Substitutions in a nanobody designed against a bacterial monooxygenase

A glutamate projects from a helix of the target, an antibiotic biosynthesis monooxygenase from Alphaproteobacteria, and the starting nanobody gathers around it with both side chains and backbone. The structures and binding effects described here are a computer model's plausible estimates, and none has been measured.

Target sequence: MFAEGGAFMIHVIATITLKPGALDAFRDAAMHCIEGTRAEPGCVVYDLNASVTNSNRVVFVEQWKSRDDLEAHFTRPHMKAFREATAGLVESRSVEVIHPERIETL

Starting nanobody: ELQLVESGGGLVQAGGSLTVSCAASGRISISRLTGWSRQAPGKERELVAVIASNGDQSYADTVKGRFTISRDNAKNTLYLQMNSLKPEDTAMYYCAAGWDIGGAASYWGQGTQVTVSG

Folding the sequences together gives this model.
């Protein structure tokens, strides 16, 4: 039995604006990071999406078992490598951590 | 009112050691994801060290093995112990707190200058 109301997963939307021409290099760097991230015990969903209307915008769609798991993710070797490989490719980013009250599956 | 205040910077000879501190106040807590960044003149800000709520740590390759991040939850204070300092470590050192280290949602201090001569 899990604790009711206390153990909610969290969602993350990380919207990244890339420098012009950076998509291929960003995607290549992201493949290793995605593989490593999906192997983390707290990772439920980790998926990189490219905007069909803006070739310089990518979005990570994520689910994590807890905020602690998400924080640990920032210290993983694959995340460190990813930050270093993409430092020159990113113009800006916006990261939203969403604490849902309830999730319905239709 | 007060947020993040860095201190402990100064002039030090190459090969020396220095500890910088970041005191958090108000509603800011260093028990969550926190870290240190630095910015040398004419360069972009670089993430130097990060510590997660569970104590896991990550370091930039340029400082790994020489720098140690730590915190004292009772004092709500974050530390960066810097050993074997090099002239390349000369920079303004900033602590950051909040969810997205380095992003728009981070809380930043004013910084403390570290200058390594020799």
């Amino acid at each position: 039995m899990f604790a009711e109301g206390g153990a909610f997963m969290i969602h993350v939307i990380a919207t990244i604006t890339l420098k012009p021409g950076a998509l291929d290099a960003f995607r290549d760097a992201a493949m290793h990071c995605i593989e490593g991230t999906r192997a983390e015990p707290g990772c439920v969903v980790y998926d990189l999406n490219a905007s069909v209307t803006n070739s310089n915008r990518v979005v990570f769609v994520e689910q994590w078992k807890s905020r602690d798991d998400l924080e640990a993710h920032f210290t993983r070797p694959h995340m460190k490598a990813f930050r270093e490989a993409t430092a020159g490719l990113v113009e800006s980013r916006s990261v939203e951590v969403i604490h849902p009250e309830r999730i319905e599956t239709l | 009112e007060l947020q993040l205040v860095e201190s402990g910077g100064g002039l030090v000879q190459a090969g020396g050691s220095l500890t910088v501190s970041c005191a958090a106040s108000g509603r800011i807590s260093i028990s969550r994801l926190t870290g240190w960044s630095r910015q040398a003149p004419g360069k972009e800000r670089e993430l130097v060290a990060v510590i997660a709520s569970n104590g896991d740590q990550s370091y930039a390759d340029t400082v790994k093995g020489r720098f140690t991040i730590s915190r004292d939850n009772a004092k709500n204070t974050l530390y960066l112990q810097m050993n074997s300092l090099k002239p390349e470590d000369t920079a303004m050192y900033y602590c950051a707190a909040g969810w997205d280290i380095g992003g728009a949602a981070s809380y930043w201090g004013q910084g403390t200058q570290v200058t390594v001569s020799g």

Residues are numbered sequentially along each chain, without an antibody numbering scheme. The glutamate is the target's Glu71, met by the binder's Arg32 and Leu33 in the first binding loop, CDR1, and by Ala52 and Ser53 in CDR2. The binder's CDR3 reaches the target's helical Phe74 and its strand residues Arg93 and Val95. Every substitution is in the binder and is compared with the best design so far, initially the starting nanobody.

The first trial, Asp56His in CDR2, gives a much poorer predicted binder. Aspartate rests against the target's Thr75 and forms a salt bridge with Arg76, whereas the histidine variant has no reliable placement on the target. Histidine is mostly neutral, so losing the charge pair is a likely cause.

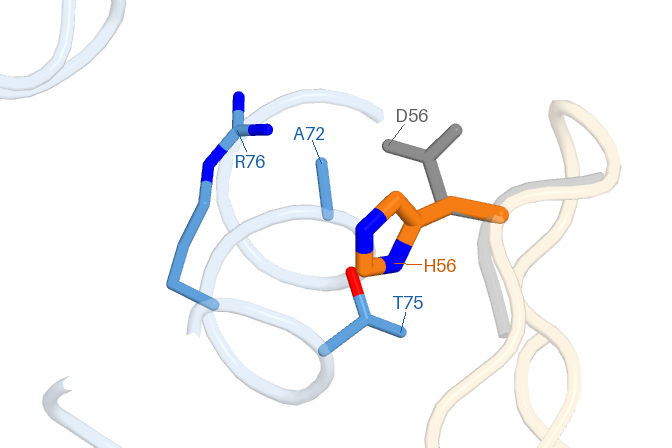
Asp56His overlaid on the earlier pose, with the old side chain gray, the new one orange, and target residues Ala72, Thr75 and Arg76 blue. Throughout, dashed lines are the polar contacts of just the one model drawn; the text goes by what most predictions agree on, which may be fewer bonds.

Gly102Arg, in CDR3, is expected to reduce affinity. Glycine only grazes the target's Arg93, and the variant's position is too uncertain to assign new contacts. Bringing a long, positive side chain toward another arginine could cause repulsion.

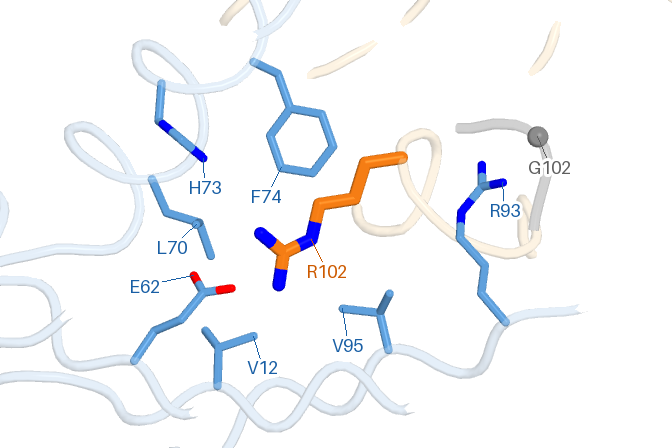
Gly102Arg overlaid on the earlier pose, with target residues including Glu62, Phe74, Arg93 and Val95.

Asp56Ile is predicted to destabilize the complex greatly. No dependable pose emerges. Isoleucine could in principle lie against the target's Thr75, but its hydrocarbon side chain cannot replace the aspartate's salt bridge to Arg76.

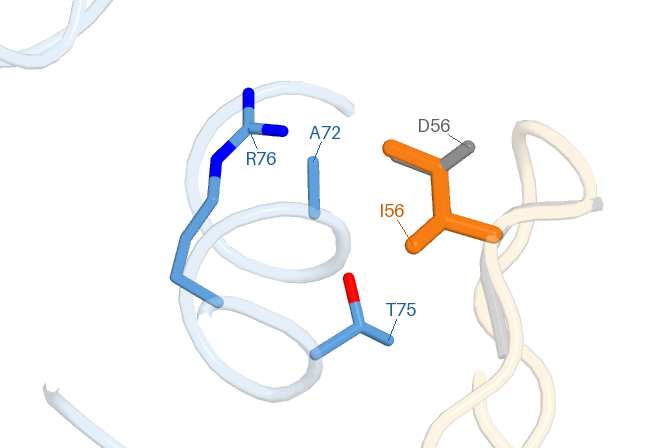
Asp56Ile overlaid on the earlier pose, beside target residues Ala72, Thr75 and Arg76.

With Trp99Leu in CDR3, expected affinity is about the same, and the substitution is not kept. Tryptophan lies against the target's Arg67, Leu70, Phe74, Val95 and Val97, while leucine holds no consistent contact. The binder's Asp100 also leaves the target's Val95, but its Ile101 gains contact with Phe74. The loop may compensate by rearranging, or the tryptophan may contribute less than its reach suggests.

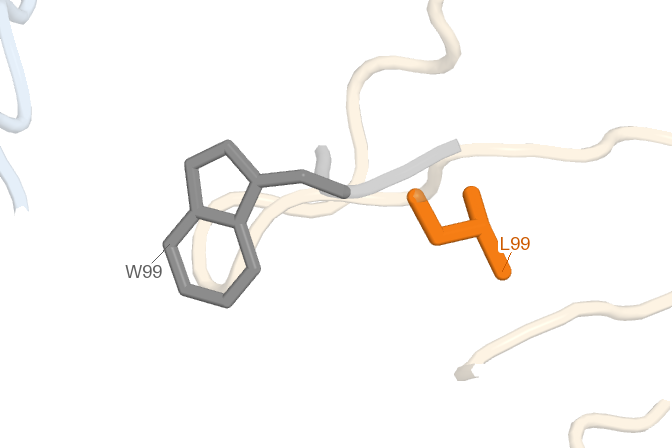
Trp99Leu, with the old binder overlaid on the new pose.

Ser58Asp, in CDR2, is expected to reduce affinity sharply. Serine sits against the target's Thr75, and the variant cannot be placed with confidence. Although the target's Lys80 and Arg83 are in the vicinity, a carboxylate pressed against threonine may shed water without finding a charged partner.

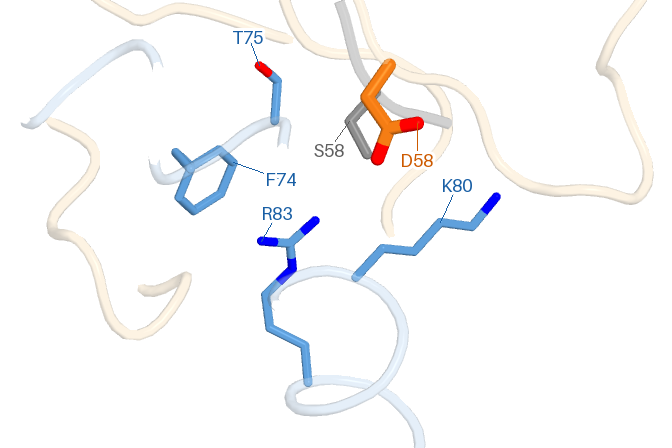
Ser58Asp with target residues Phe74, Thr75, Lys80 and Arg83.

A far poorer predicted binder results from Ser53His, also in CDR2. Serine hydrogen bonds to the target's Asp68 and Glu71, and a backbone hydrogen bond also ties it to Glu71. The variant has no trustworthy pose, but a ring is probably too bulky for an arrangement built around a small hydroxyl.

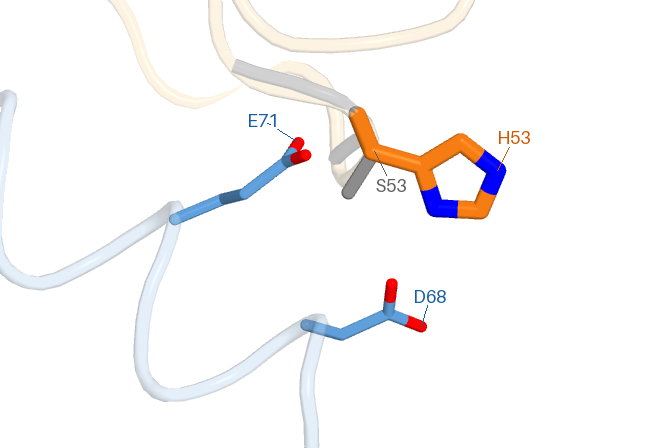
Ser53His with target residues Asp68 and Glu71.

The next trial, Asp56Tyr, is predicted to destabilize the complex severely. Again the aspartate's contacts with the target's Thr75 and Arg76 give way to an uncertain pose. Histidine, isoleucine and tyrosine are all larger than aspartate and all lack its charge, which suggests that this position needs a compact acid.

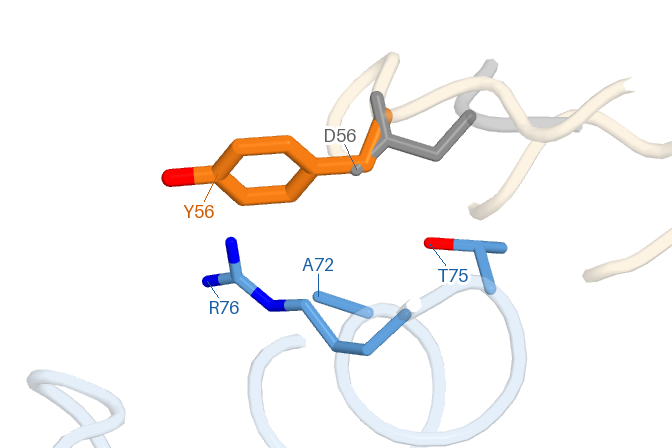
Asp56Tyr with target residues Ala72, Thr75 and Arg76.

Arg32Lys, in CDR1, makes a poorer predicted binder. Arginine forms salt bridges with the target's Asp68 and Glu71, despite lying against the similarly charged Arg67. Lysine's contacts cannot be read reliably. It keeps the charge, so the missing feature is plausibly arginine's broad guanidinium group, which can span neighbouring acids.

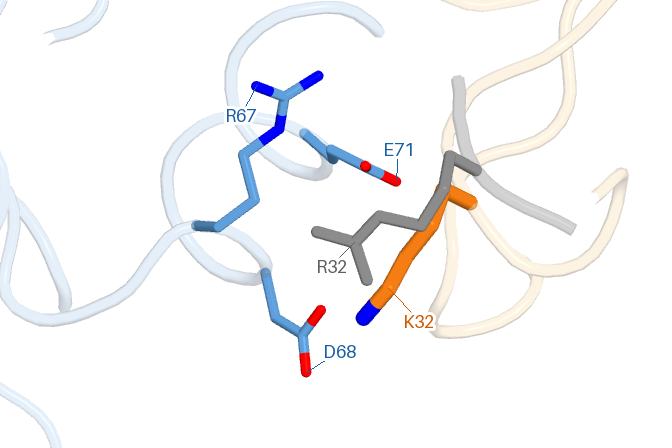
Arg32Lys with target residues Arg67, Asp68 and Glu71.

Gly102Phe is expected to enhance affinity greatly, and it becomes the best design so far. Where glycine hardly reaches the target, phenylalanine settles against its Ile16, Phe82 and Arg93. The binder's Ile101 also gains contact with the target's Met79, while the binder's Arg32 and Trp99 lose their packing against Arg67 and Val97, respectively. Burying nonpolar surface probably outweighs those losses, and a largely oily patch would also explain why arginine fares differently here.

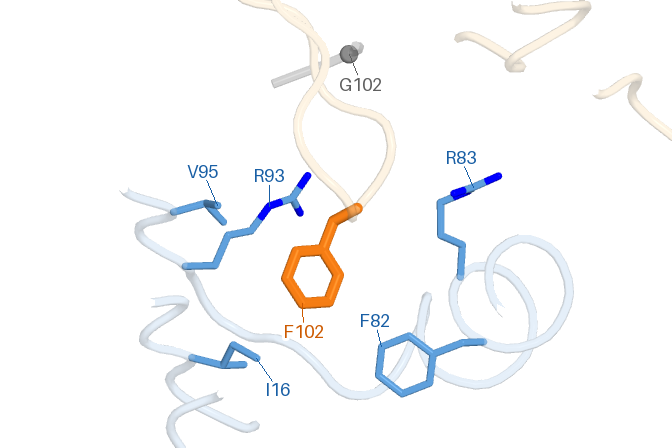
Gly102Phe, with the old binder overlaid on the new pose, among target residues Ile16, Phe82, Arg83, Arg93 and Val95.

On that background, Trp99Phe is predicted to stabilize the complex and is carried forward too. By now the tryptophan's packing is confined to the target's Phe74, and phenylalanine preserves it. Meanwhile the binder's Phe102 gains contact with the target's Val90, so the smaller ring may let the loop seat more closely.

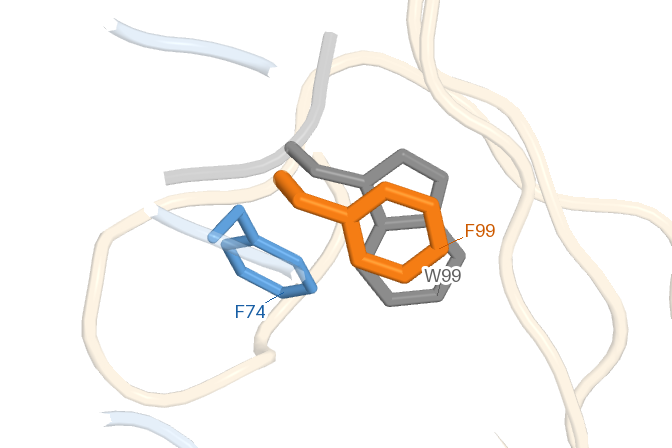
Trp99Phe beside the target's Phe74.

Ala104Asp, in CDR3, leaves predicted binding essentially unchanged, and alanine stays. Either side chain merely brushes the target's Arg93. No salt bridge appears, a reminder that opposite charges need not pair just because they are near each other.

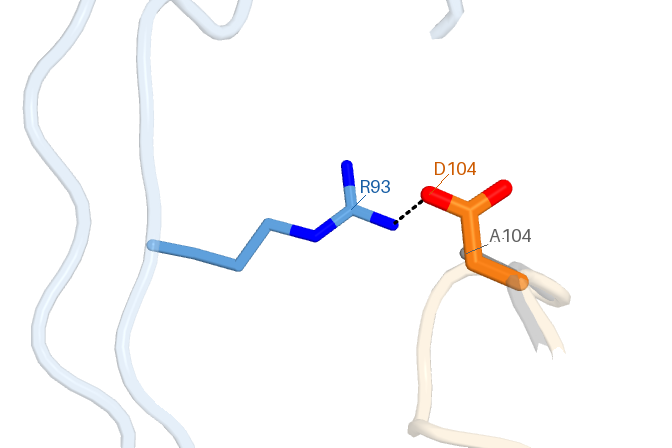
Ala104Asp beside the target's Arg93.

Ile101Glu, in the same loop, gives neither a better nor a poorer predicted binder and is set aside. In the best design so far, isoleucine only skims the target's Ala14, Phe74, Met79, Arg83 and Val95. Glutamate hydrogen bonds to the target's His73 and leans on Met79, but approaches the negative Glu62. Elsewhere, the binder's Asp100 gains contact with the target's Val95, and its Phe102 loses Val90. The gains and costs appear to cancel.

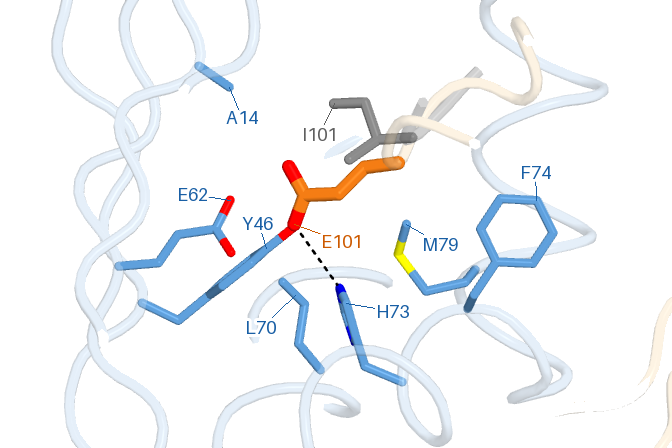
Ile101Glu with target residues including Glu62, His73, Phe74 and Met79.

Phe99Ile is expected to reduce affinity substantially. Both side chains touch the target's Phe74, so the contacts do not explain the difference. A flat ring may fit better than a branched chain, although leucine's neutral result in the starting design suggests that any such preference depends on the rest of the loop.

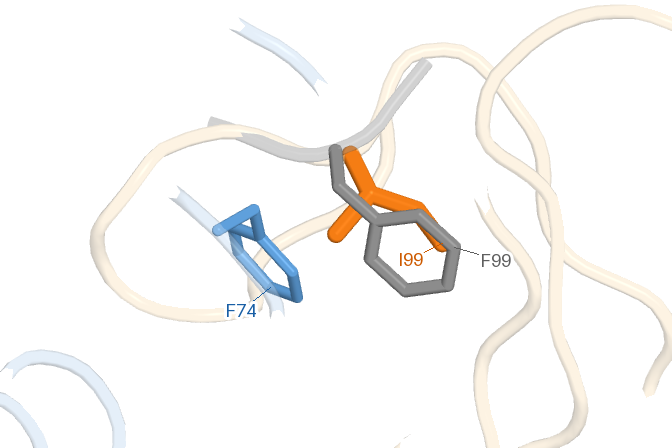
Phe99Ile beside the target's Phe74.

In CDR1, Leu33Tyr yields a much poorer predicted binder. Leucine nestles against the target's Glu71 and Phe74 and makes a backbone hydrogen bond to Glu71. The tyrosine variant finds no convincing pose, perhaps because its long, rigid side chain does not fit that space.

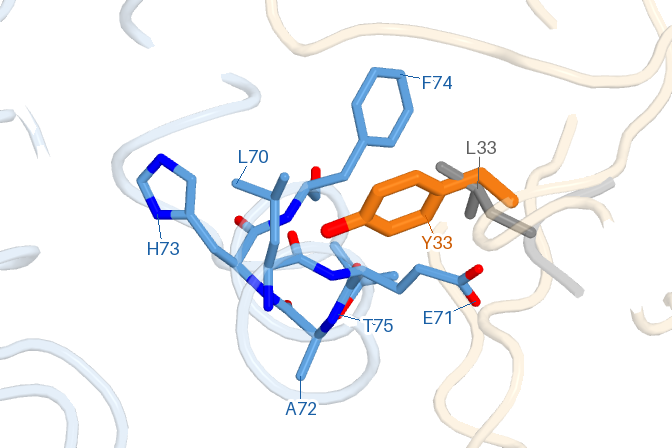
Leu33Tyr overlaid on the earlier pose, with target residues Leu70 through Thr75.

Ile101Pro is predicted to stabilize the complex and joins the best design so far. Isoleucine's glancing contacts are replaced by proline resting on the target's Val95. Proline also restricts the backbone, so it may hold CDR3 in a suitable shape, something neither isoleucine nor glutamate would enforce.

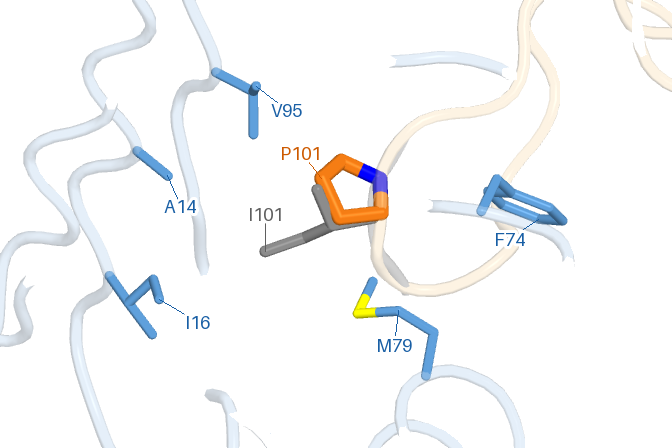
Ile101Pro with target residues Ala14, Ile16, Phe74, Met79 and Val95.

Leu33Asn is expected to reduce affinity by a wide margin. Asparagine keeps the backbone hydrogen bond to the target's Glu71 and adds a side-chain bond to it, but gives up the contact with Phe74. The binder's Ser53 also loses its hydrogen bonds to the target's Asp68 and Glu71. The new bond seems to come at the expense of both nonpolar packing and an established polar network.

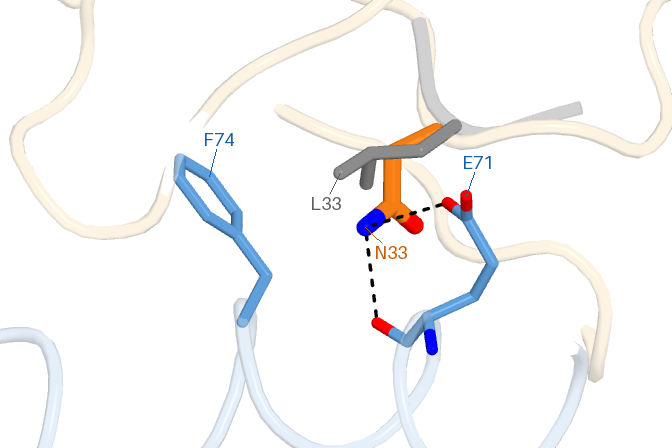
Leu33Asn with target residues Glu71 and Phe74.

The best design overall carries Trp99Phe, Ile101Pro and Gly102Phe. It is a far better predicted binder than the starting nanobody, and its interface is modelled with confidence.

Final nanobody: ELQLVESGGGLVQAGGSLTVSCAASGRISISRLTGWSRQAPGKERELVAVIASNGDQSYADTVKGRFTISRDNAKNTLYLQMNSLKPEDTAMYYCAAGFDPFGAASYWGQGTQVTVSG

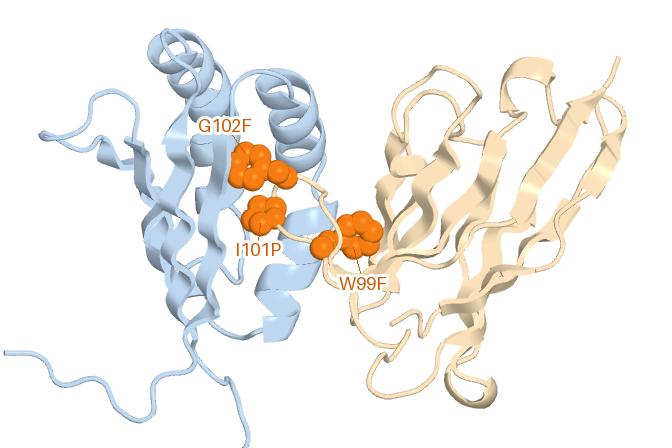
The whole final complex, with the target pale blue, the binder pale orange, and side chains that differ from the start as orange spheres.

Against this target, the predictions favor a closely fitted polar network around its Asp68 and Glu71, supplied by arginine at binder position 32 and a small serine at 53. Beside them, position 33 suits a medium nonpolar side chain, leucine, that reaches the target's Phe74. At the target's Thr75 and Arg76, they favor aspartate at binder position 56 and a small, neutral serine at 58. The binder's Asp61 and Asp100 pair with the target's Lys80 and Arg93, though no trial tests their importance.

In CDR3, the predictions favor phenylalanine at 99 against the target's Phe74, proline at 101 against Val95, and above all phenylalanine at 102, which in the final complex lies among the target's Ile16, Phe26, Phe82, Val90 and Arg93. In the binder, they argue against lysine at 32, a bulky or polar residue at 33, a ring at 53, loss of the acid at 56, a new acid at 58, isoleucine at 99 and arginine at 102.